# Substitutions in a minibinder against a Bacillota sporulation protein

The target was a sporulation protein from Bacillota.

Target sequence: MARKLSPAERASEIFELPLESFAGVPKLTVTGRSYAVVEHHKGLSLYTKERIEVEGSRVRLCISGTDLSLAAMDREVLILRGEILSAEFE

Starting binder: SEEDEELAKELLYLLKYIEKNAKKELEKAARQLLTLLLNLLFMVMRRAPEEEFEKTYKKIKEKIKEFDEEIRKKVKKFVKKLKKVYKKRQ

Co-folded model of the target and the binder:
Amino acid sequence: MARKLSPAERASEIFELPLESFAGVPKLTVTGRSYAVVEHHKGLSLYTKERIEVEGSRVRLCISGTDLSLAAMDREVLILRGEILSAEFE
Amino acid sequence: SEEDEELAKELLYLLKYIEKNAKKELEKAARQLLTLLLNLLFMVMRRAPEEEFEKTYKKIKEKIKEFDEEIRKKVKKFVKKLKKVYKKRQ
Repeated sequence: MARKLSPAERASEIFELPLESFAGVPKLTVTGRSYAVVEHHKGLSLYTKERIEVEGSRVRLCISGTDLSLAAMDREVLILRGEILSAEFE
Repeated sequence: SEEDEELAKELLYLLKYIEKNAKKELEKAARQLLTLLLNLLFMVMRRAPEEEFEKTYKKIKEKIKEFDEEIRKKVKKFVKKLKKVYKKRQ
């Protein structure tokens, strides 16, 4: 079940923030098949054209595809491009 | 921060350089090197424990021996800059 209203407004509408205190759990947002935003990353364990594995504290996000690459990054966010075929959390 | 953004841009340039200029038989080795470099930058951004930083730093110093002098020089320059920034933030 997705409670989606916006971040700040969720804090004001419900007394429970979206707990990512799923702290250390990567969050994946995919737009189309060629653009993905990964948040809450703790780095990478694999970076290839066919597979990118993103570490979290207790879970790993595994993205499979073709011609995958990192388009941008910062402390909290990775932006991936390429053909995204599947994503799995392990 | 502006410093993190600058470092990220420098690393993205370096990633593209290595992908373009590494010999084809070193494609897998190049991607392994890129993974290490990305993680070292993330450790600087997150102020990771020194043990983690040094472990990865050592792996990079060993891994670049597989590459030609131009790639080695560029990587050494970048990781030296990362270590300086890391130490400053400690």

All structures and binding outcomes were computed predictions, not measurements.

## 1. L38R

Leu38, on the binder's second helix, lay against target Leu44, Tyr47, Leu70 and Met73. When L38R was introduced into the starting design, the first incumbent, predicted binding declined sharply. The variant could not be placed reliably, probably because this hydrophobic patch could not accommodate a charge.

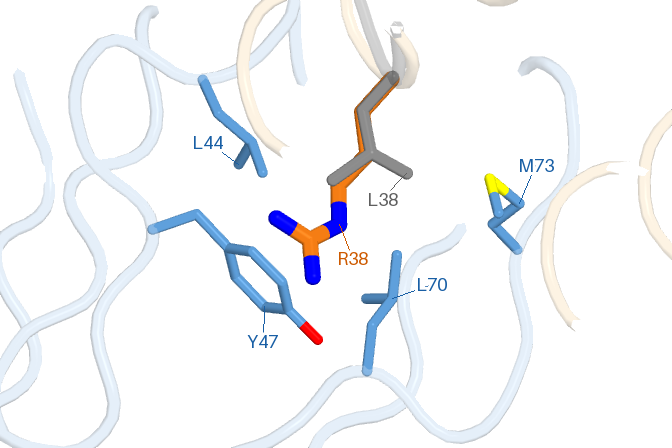
L38R overlaid on the earlier pose, with the old side chain gray, the new orange, and target Leu44, Tyr47, Leu70 and Met73 blue. The close-ups each come from a single predicted structure, whose polar contacts are dashed; the text counts only contacts that most of the models share.

## 2. R46Q

Binder Arg46, farther along that helix, hydrogen-bonded to the backbones of target His41 and Arg75 and touched Lys42. Against the incumbent, the R46Q variant lost on predicted affinity. Its placement was uncertain, but glutamine may have lacked the necessary reach or charge.

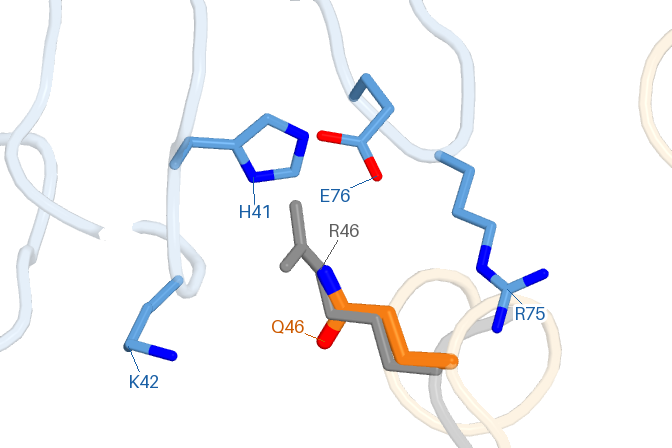
R46Q beside target His41, Lys42, Arg75 and Glu76.

## 3. L38I

L38I altered the binder leucine facing target Leu44, Tyr47, Leu70 and Met73. The affinity prediction was a large improvement, and this variant became the incumbent.

Ile38 kept all those partners except Met73, which lost binder Leu12 as well but gained binder Met45. Branching nearer the backbone may have fitted the hydrophobic patch better, though the contacts alone did not explain so large a gain.

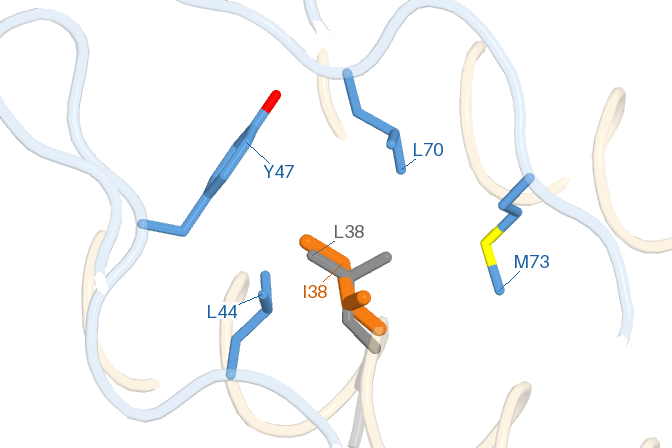
L38I among target Leu44, Tyr47, Leu70 and Met73.

## 4. M45R and R46H

Binder Met45 rested on target Met73, Asp74 and Arg75, while binder Arg46 hydrogen-bonded to target His41 and Arg75. When M45R and R46H entered the incumbent, modelled binding fell steeply. No dependable arrangement emerged. Repulsion from target Arg75 or histidine's shorter reach could have contributed.

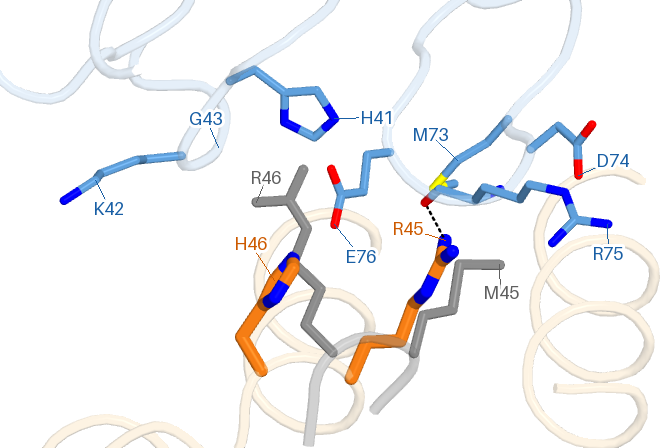
M45R and R46H near target His41, Met73, Asp74 and Arg75.

## 5. T35W and N39Y

Midway along the binder's second helix, Thr35 and Asn39 hydrogen-bonded to the target backbone at Tyr47 and Leu44, respectively. Against the incumbent, the T35W and N39Y variant lost heavily on computed affinity. The complex was poorly defined; two bulky rings probably could not fit so close to the target strand.

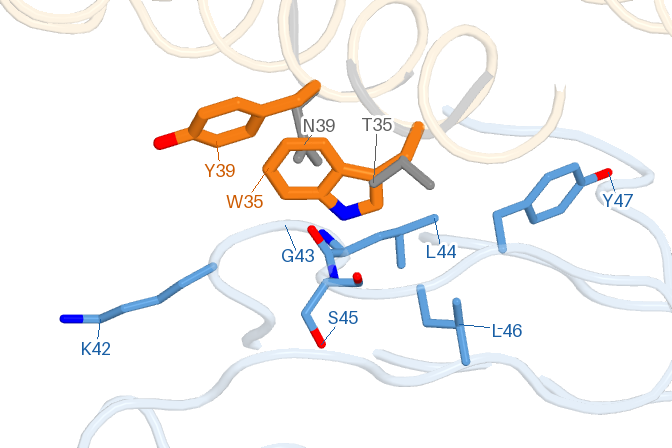
T35W and N39Y overlaid on the earlier pose, along target Lys42 through Tyr47.

## 6. N39W

N39W replaced only the binder asparagine bonded to the backbone of target Leu44. The affinity prediction was a large decline from the incumbent. Although the new contacts could not be trusted, the result suggested that this position suited a small hydrogen-bonding group.

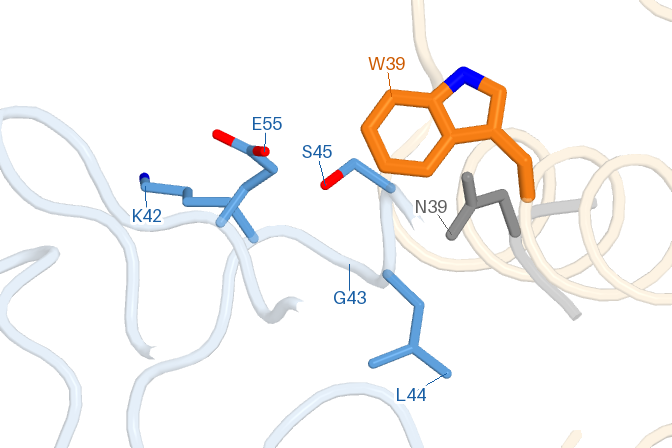
N39W near target Gly43, Leu44 and Ser45.

## 7. L15Y

Leu15, on the binder's first helix, touched target Tyr47. When L15Y was introduced into the incumbent, expected binding dropped greatly. The binder's position was left in doubt. The larger, more polar ring may have disrupted a snug hydrophobic contact.

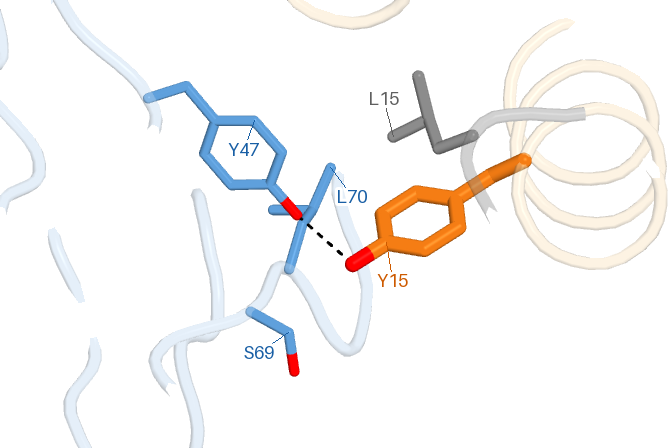
L15Y beside target Tyr47, Ser69 and Leu70.

## 8. L12Y and R31E

Binder Leu12, on the first helix, met target Leu70, and binder Arg31, on the second, met target Thr48. Against the incumbent, the L12Y and R31E variant lost on predicted affinity.

Tyr12 only grazed target Leu70 and Arg81, while Glu31 retained its partner but sat near target Glu50. Poorer packing, repulsion between the acids, or both could have been responsible.

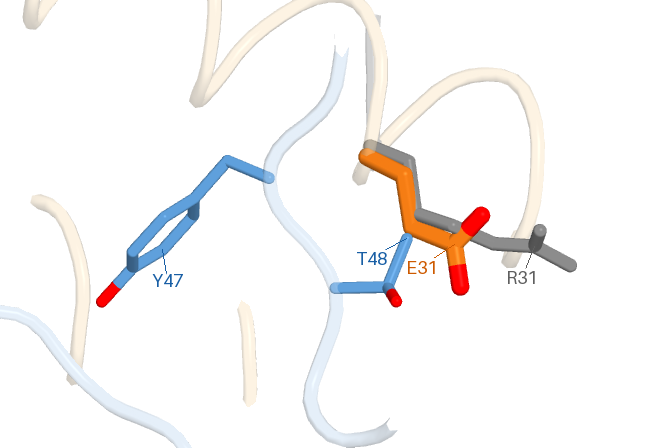
R31E beside target Tyr47 and Thr48.

## 9. T35S and I38L

T35S shortened the binder threonine contacting target Leu44, Ser45 and Tyr47, and I38L replaced the isoleucine against target Leu44, Tyr47 and Leu70. Computed affinity showed a steep decline from the incumbent.

Ser35 made only glancing contact, without the backbone hydrogen bond, and Leu38 lay on target Leu70 and Met73. Both had loosened their hold on target Leu44 and Tyr47, although reversing L38I might alone have accounted for the loss.

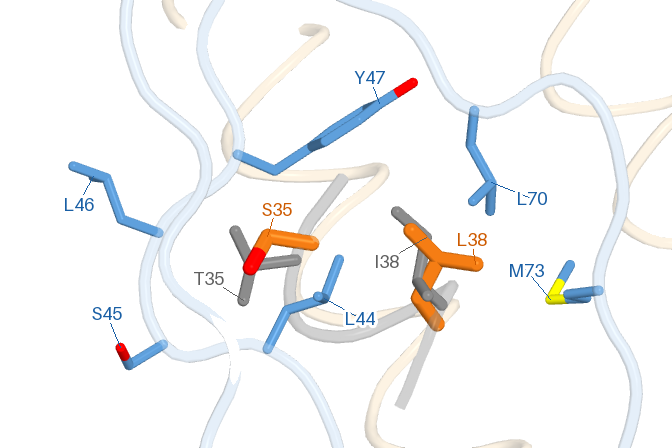
T35S and I38L near target Leu44, Tyr47, Leu70 and Met73.

## 10. R46K

Binder Arg46 made hydrogen bonds to target His41 and Arg75. When R46K was introduced, predicted binding held steady, and the incumbent stayed. Lys46 simply rested against target Arg75, suggesting that a long, positive side chain mattered more than those particular bonds.

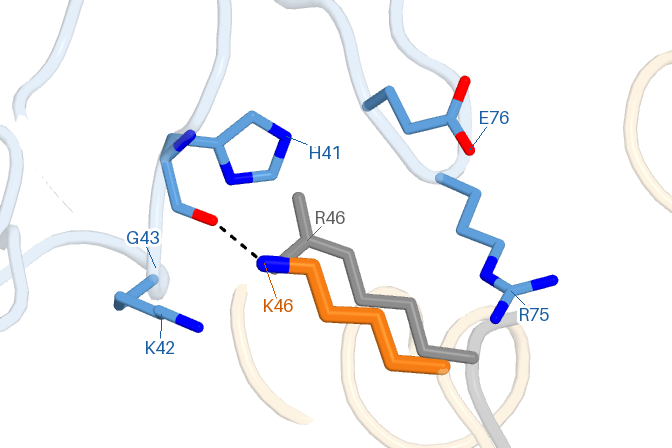
R46K near target His41, Arg75 and Glu76.

## 11. R46E

R46E reversed the charge of the binder arginine bridging target His41 and Arg75. Against the incumbent, this variant lost on modelled affinity. Like lysine, Glu46 touched target Arg75 without hydrogen bonds, so charge or reach probably separated the two, consistent with the glutamine result.

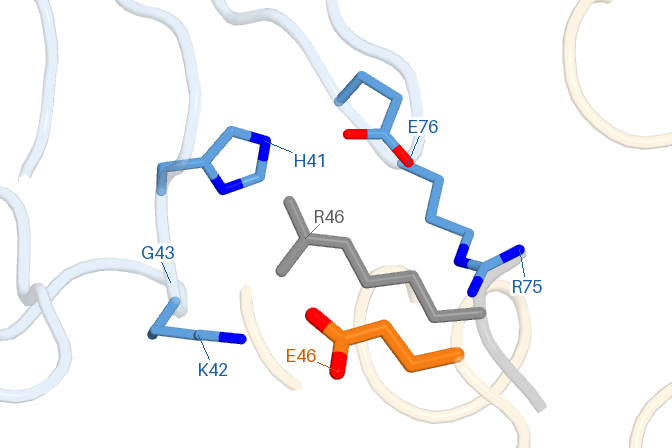
R46E near target His41, Arg75 and Glu76.

## 12. N39Y and F42Y

N39Y replaced the binder asparagine bonded to target Leu44, and F42Y added a hydroxyl to the second-helix ring touching target His41, Met73 and Leu78. The affinity prediction fell far below the incumbent's.

Tyr39 merely brushed the target strand, Tyr42 traded its hydrophobic partners for target Lys42 and Gly43, and binder Arg46 lost its bonds to target His41. Bulk at position 39 was a plausible cause, given N39W, but was not isolated here.

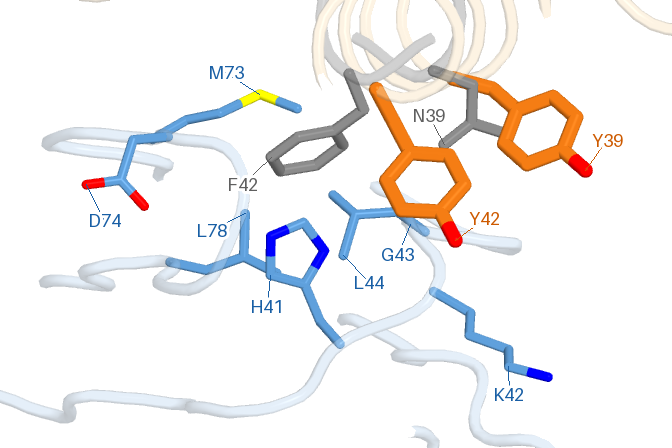
N39Y and F42Y near target His41, Leu44, Met73 and Leu78.

## 13. R31H and L41A

On the binder's second helix, Arg31 touched target Thr48 and Leu41 touched target Met73. When R31H and L41A were introduced, predicted binding improved greatly, giving a new incumbent.

His31 kept its partner, Ala41 scarcely reached target Met73, and binder Arg46 regained packing against target Arg75. Smaller side chains may have let the helix settle, but these modest changes did not clearly explain the gain, and neither substitution was tested alone.

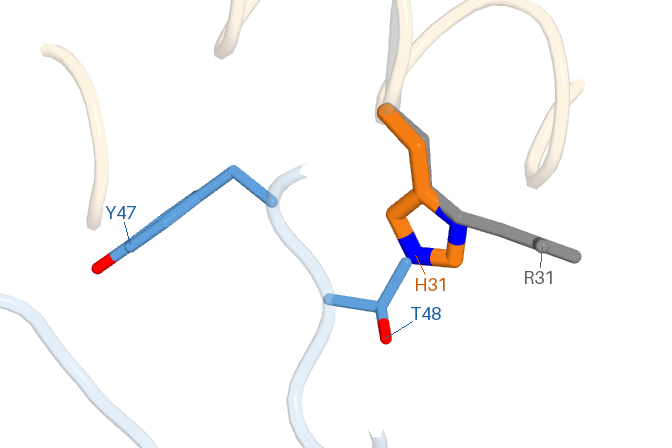
R31H beside target Tyr47 and Thr48.

## 14. T35V and F42V

Binder Thr35 touched target Leu44 and Ser45 and bonded to the Tyr47 backbone; binder Phe42 met target His41, Met73 and Leu78. Against the incumbent, the T35V and F42V variant won on computed affinity and replaced it.

Val35 gave up the hydrogen bond but lay along target Leu44, Ser45, Leu46 and Tyr47, while Val42 kept only target His41. Valine preserves threonine's branched shape, and its broader packing may have outweighed the losses, though the gain belonged to the pair.

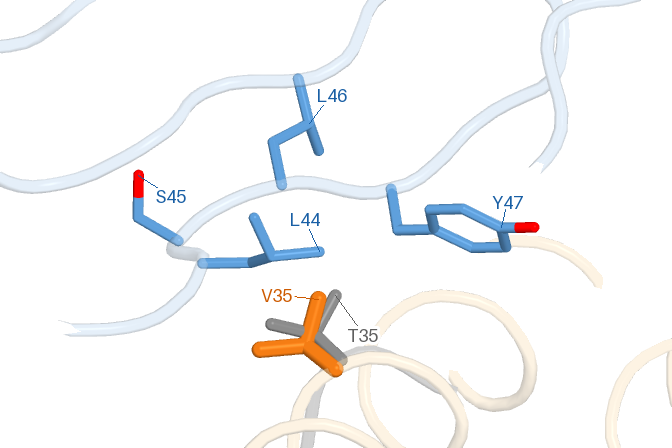
T35V along target Leu44, Ser45, Leu46 and Tyr47.

## 15. M45L

M45L replaced the binder methionine spanning target Met73, Asp74 and Arg75. Predicted affinity showed no real departure from the incumbent, which was retained. Leu45 lost target Met73, kept the other two and hydrogen-bonded through its own backbone to Arg75. Another medium-sized hydrophobic residue apparently sufficed.

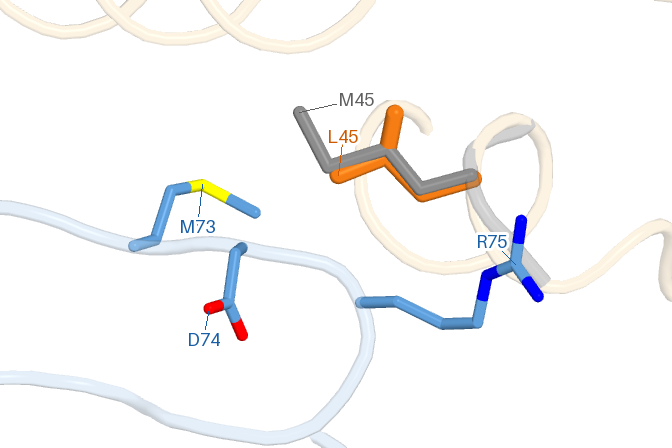
M45L against target Met73, Asp74 and Arg75.

## 16. E19D and M45Q

Glu19, on the binder's first helix, skimmed target Tyr47 and Lys49, while binder Met45 covered target Met73 through Arg75. When E19D and M45Q entered the incumbent, modelled binding declined sharply.

Asp19 grazed only target Lys49. Gln45 bonded to the backbone of target Arg75 but lost Met73. Since leucine had lost that contact harmlessly, glutamine's polarity or the shorter acid at position 19 seemed likelier causes.

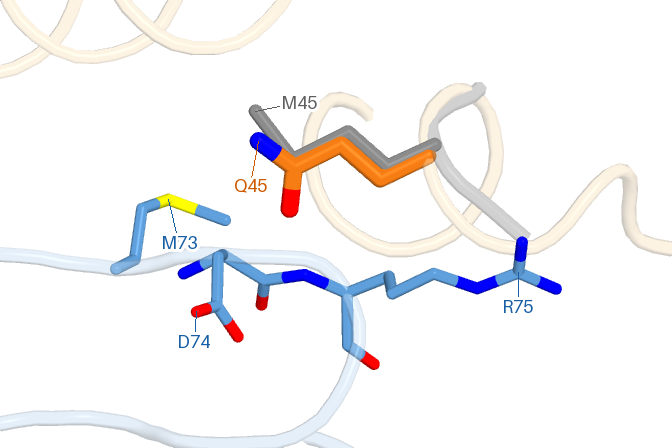
M45Q against target Met73, Asp74 and Arg75.

## 17. E19F and M45Y

E19F and M45Y placed rings at the same binder positions, previously near target Tyr47 and Lys49 and on target Met73 through Arg75. The affinity prediction was a large decline from the incumbent.

Phe19 leaned on target Lys49, and Tyr45 kept all three partners while bonding through its backbone to target Arg75. These contacts did not explain the loss.

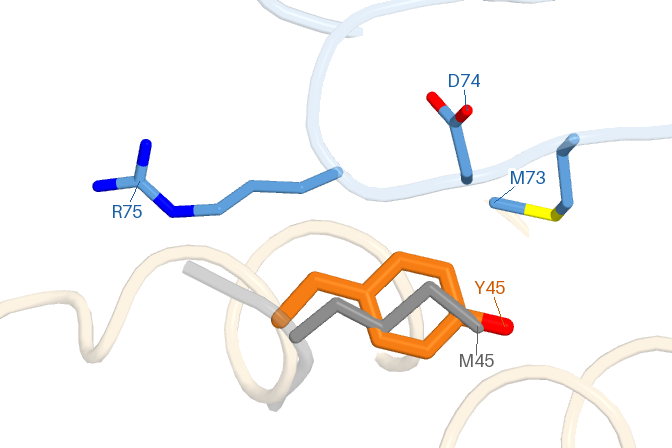
M45Y against target Met73, Asp74 and Arg75.

## What the predictions favored

Variant 14 was the best overall, carrying R31H, T35V, L38I, L41A and F42V. Its interface was modelled with confidence, and its predicted binding far exceeded that of the starting design.

Final binder: SEEDEELAKELLYLLKYIEKNAKKELEKAAHQLLVLLINLAVMVMRRAPEEEFEKTYKKIKEKIKEFDEEIRKKVKKFVKKLKKVYKKRQ

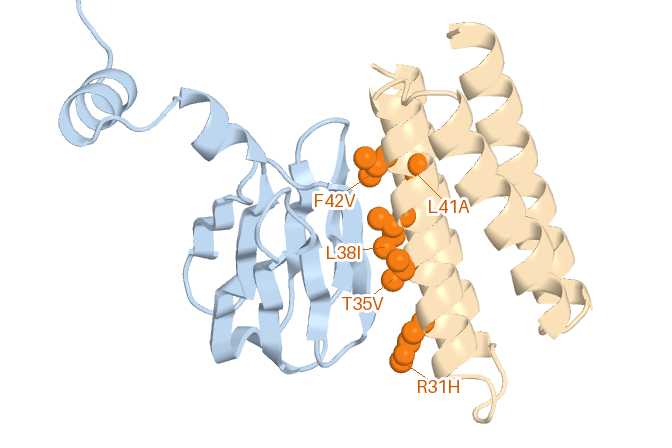
The final complex, with the target pale blue, the binder pale orange and side chains differing from the start as orange spheres.

The binder's second helix carried most of the interface. Facing target Leu44, Tyr47 and Leu70, the predictions favored isoleucine at binder position 38, supported by leucines at 12, 15 and 34. Along the target strand, they favored a compact branched residue at 35 and asparagine at 39 for its hydrogen bond to the backbone. Near target Arg75, they preferred methionine or leucine at 45 and arginine or lysine at 46. Binder His31 with Ala41, and Val35 with Val42, were supported only as pairs.

The predictions disfavored arginine at binder position 38, large rings at 15 or 39, and glutamine or glutamate at 46. Paired substitutions argued more tentatively against tyrosine at 12, an acid at 31, tryptophan or serine at 35, and polar, charged or aromatic residues at 45.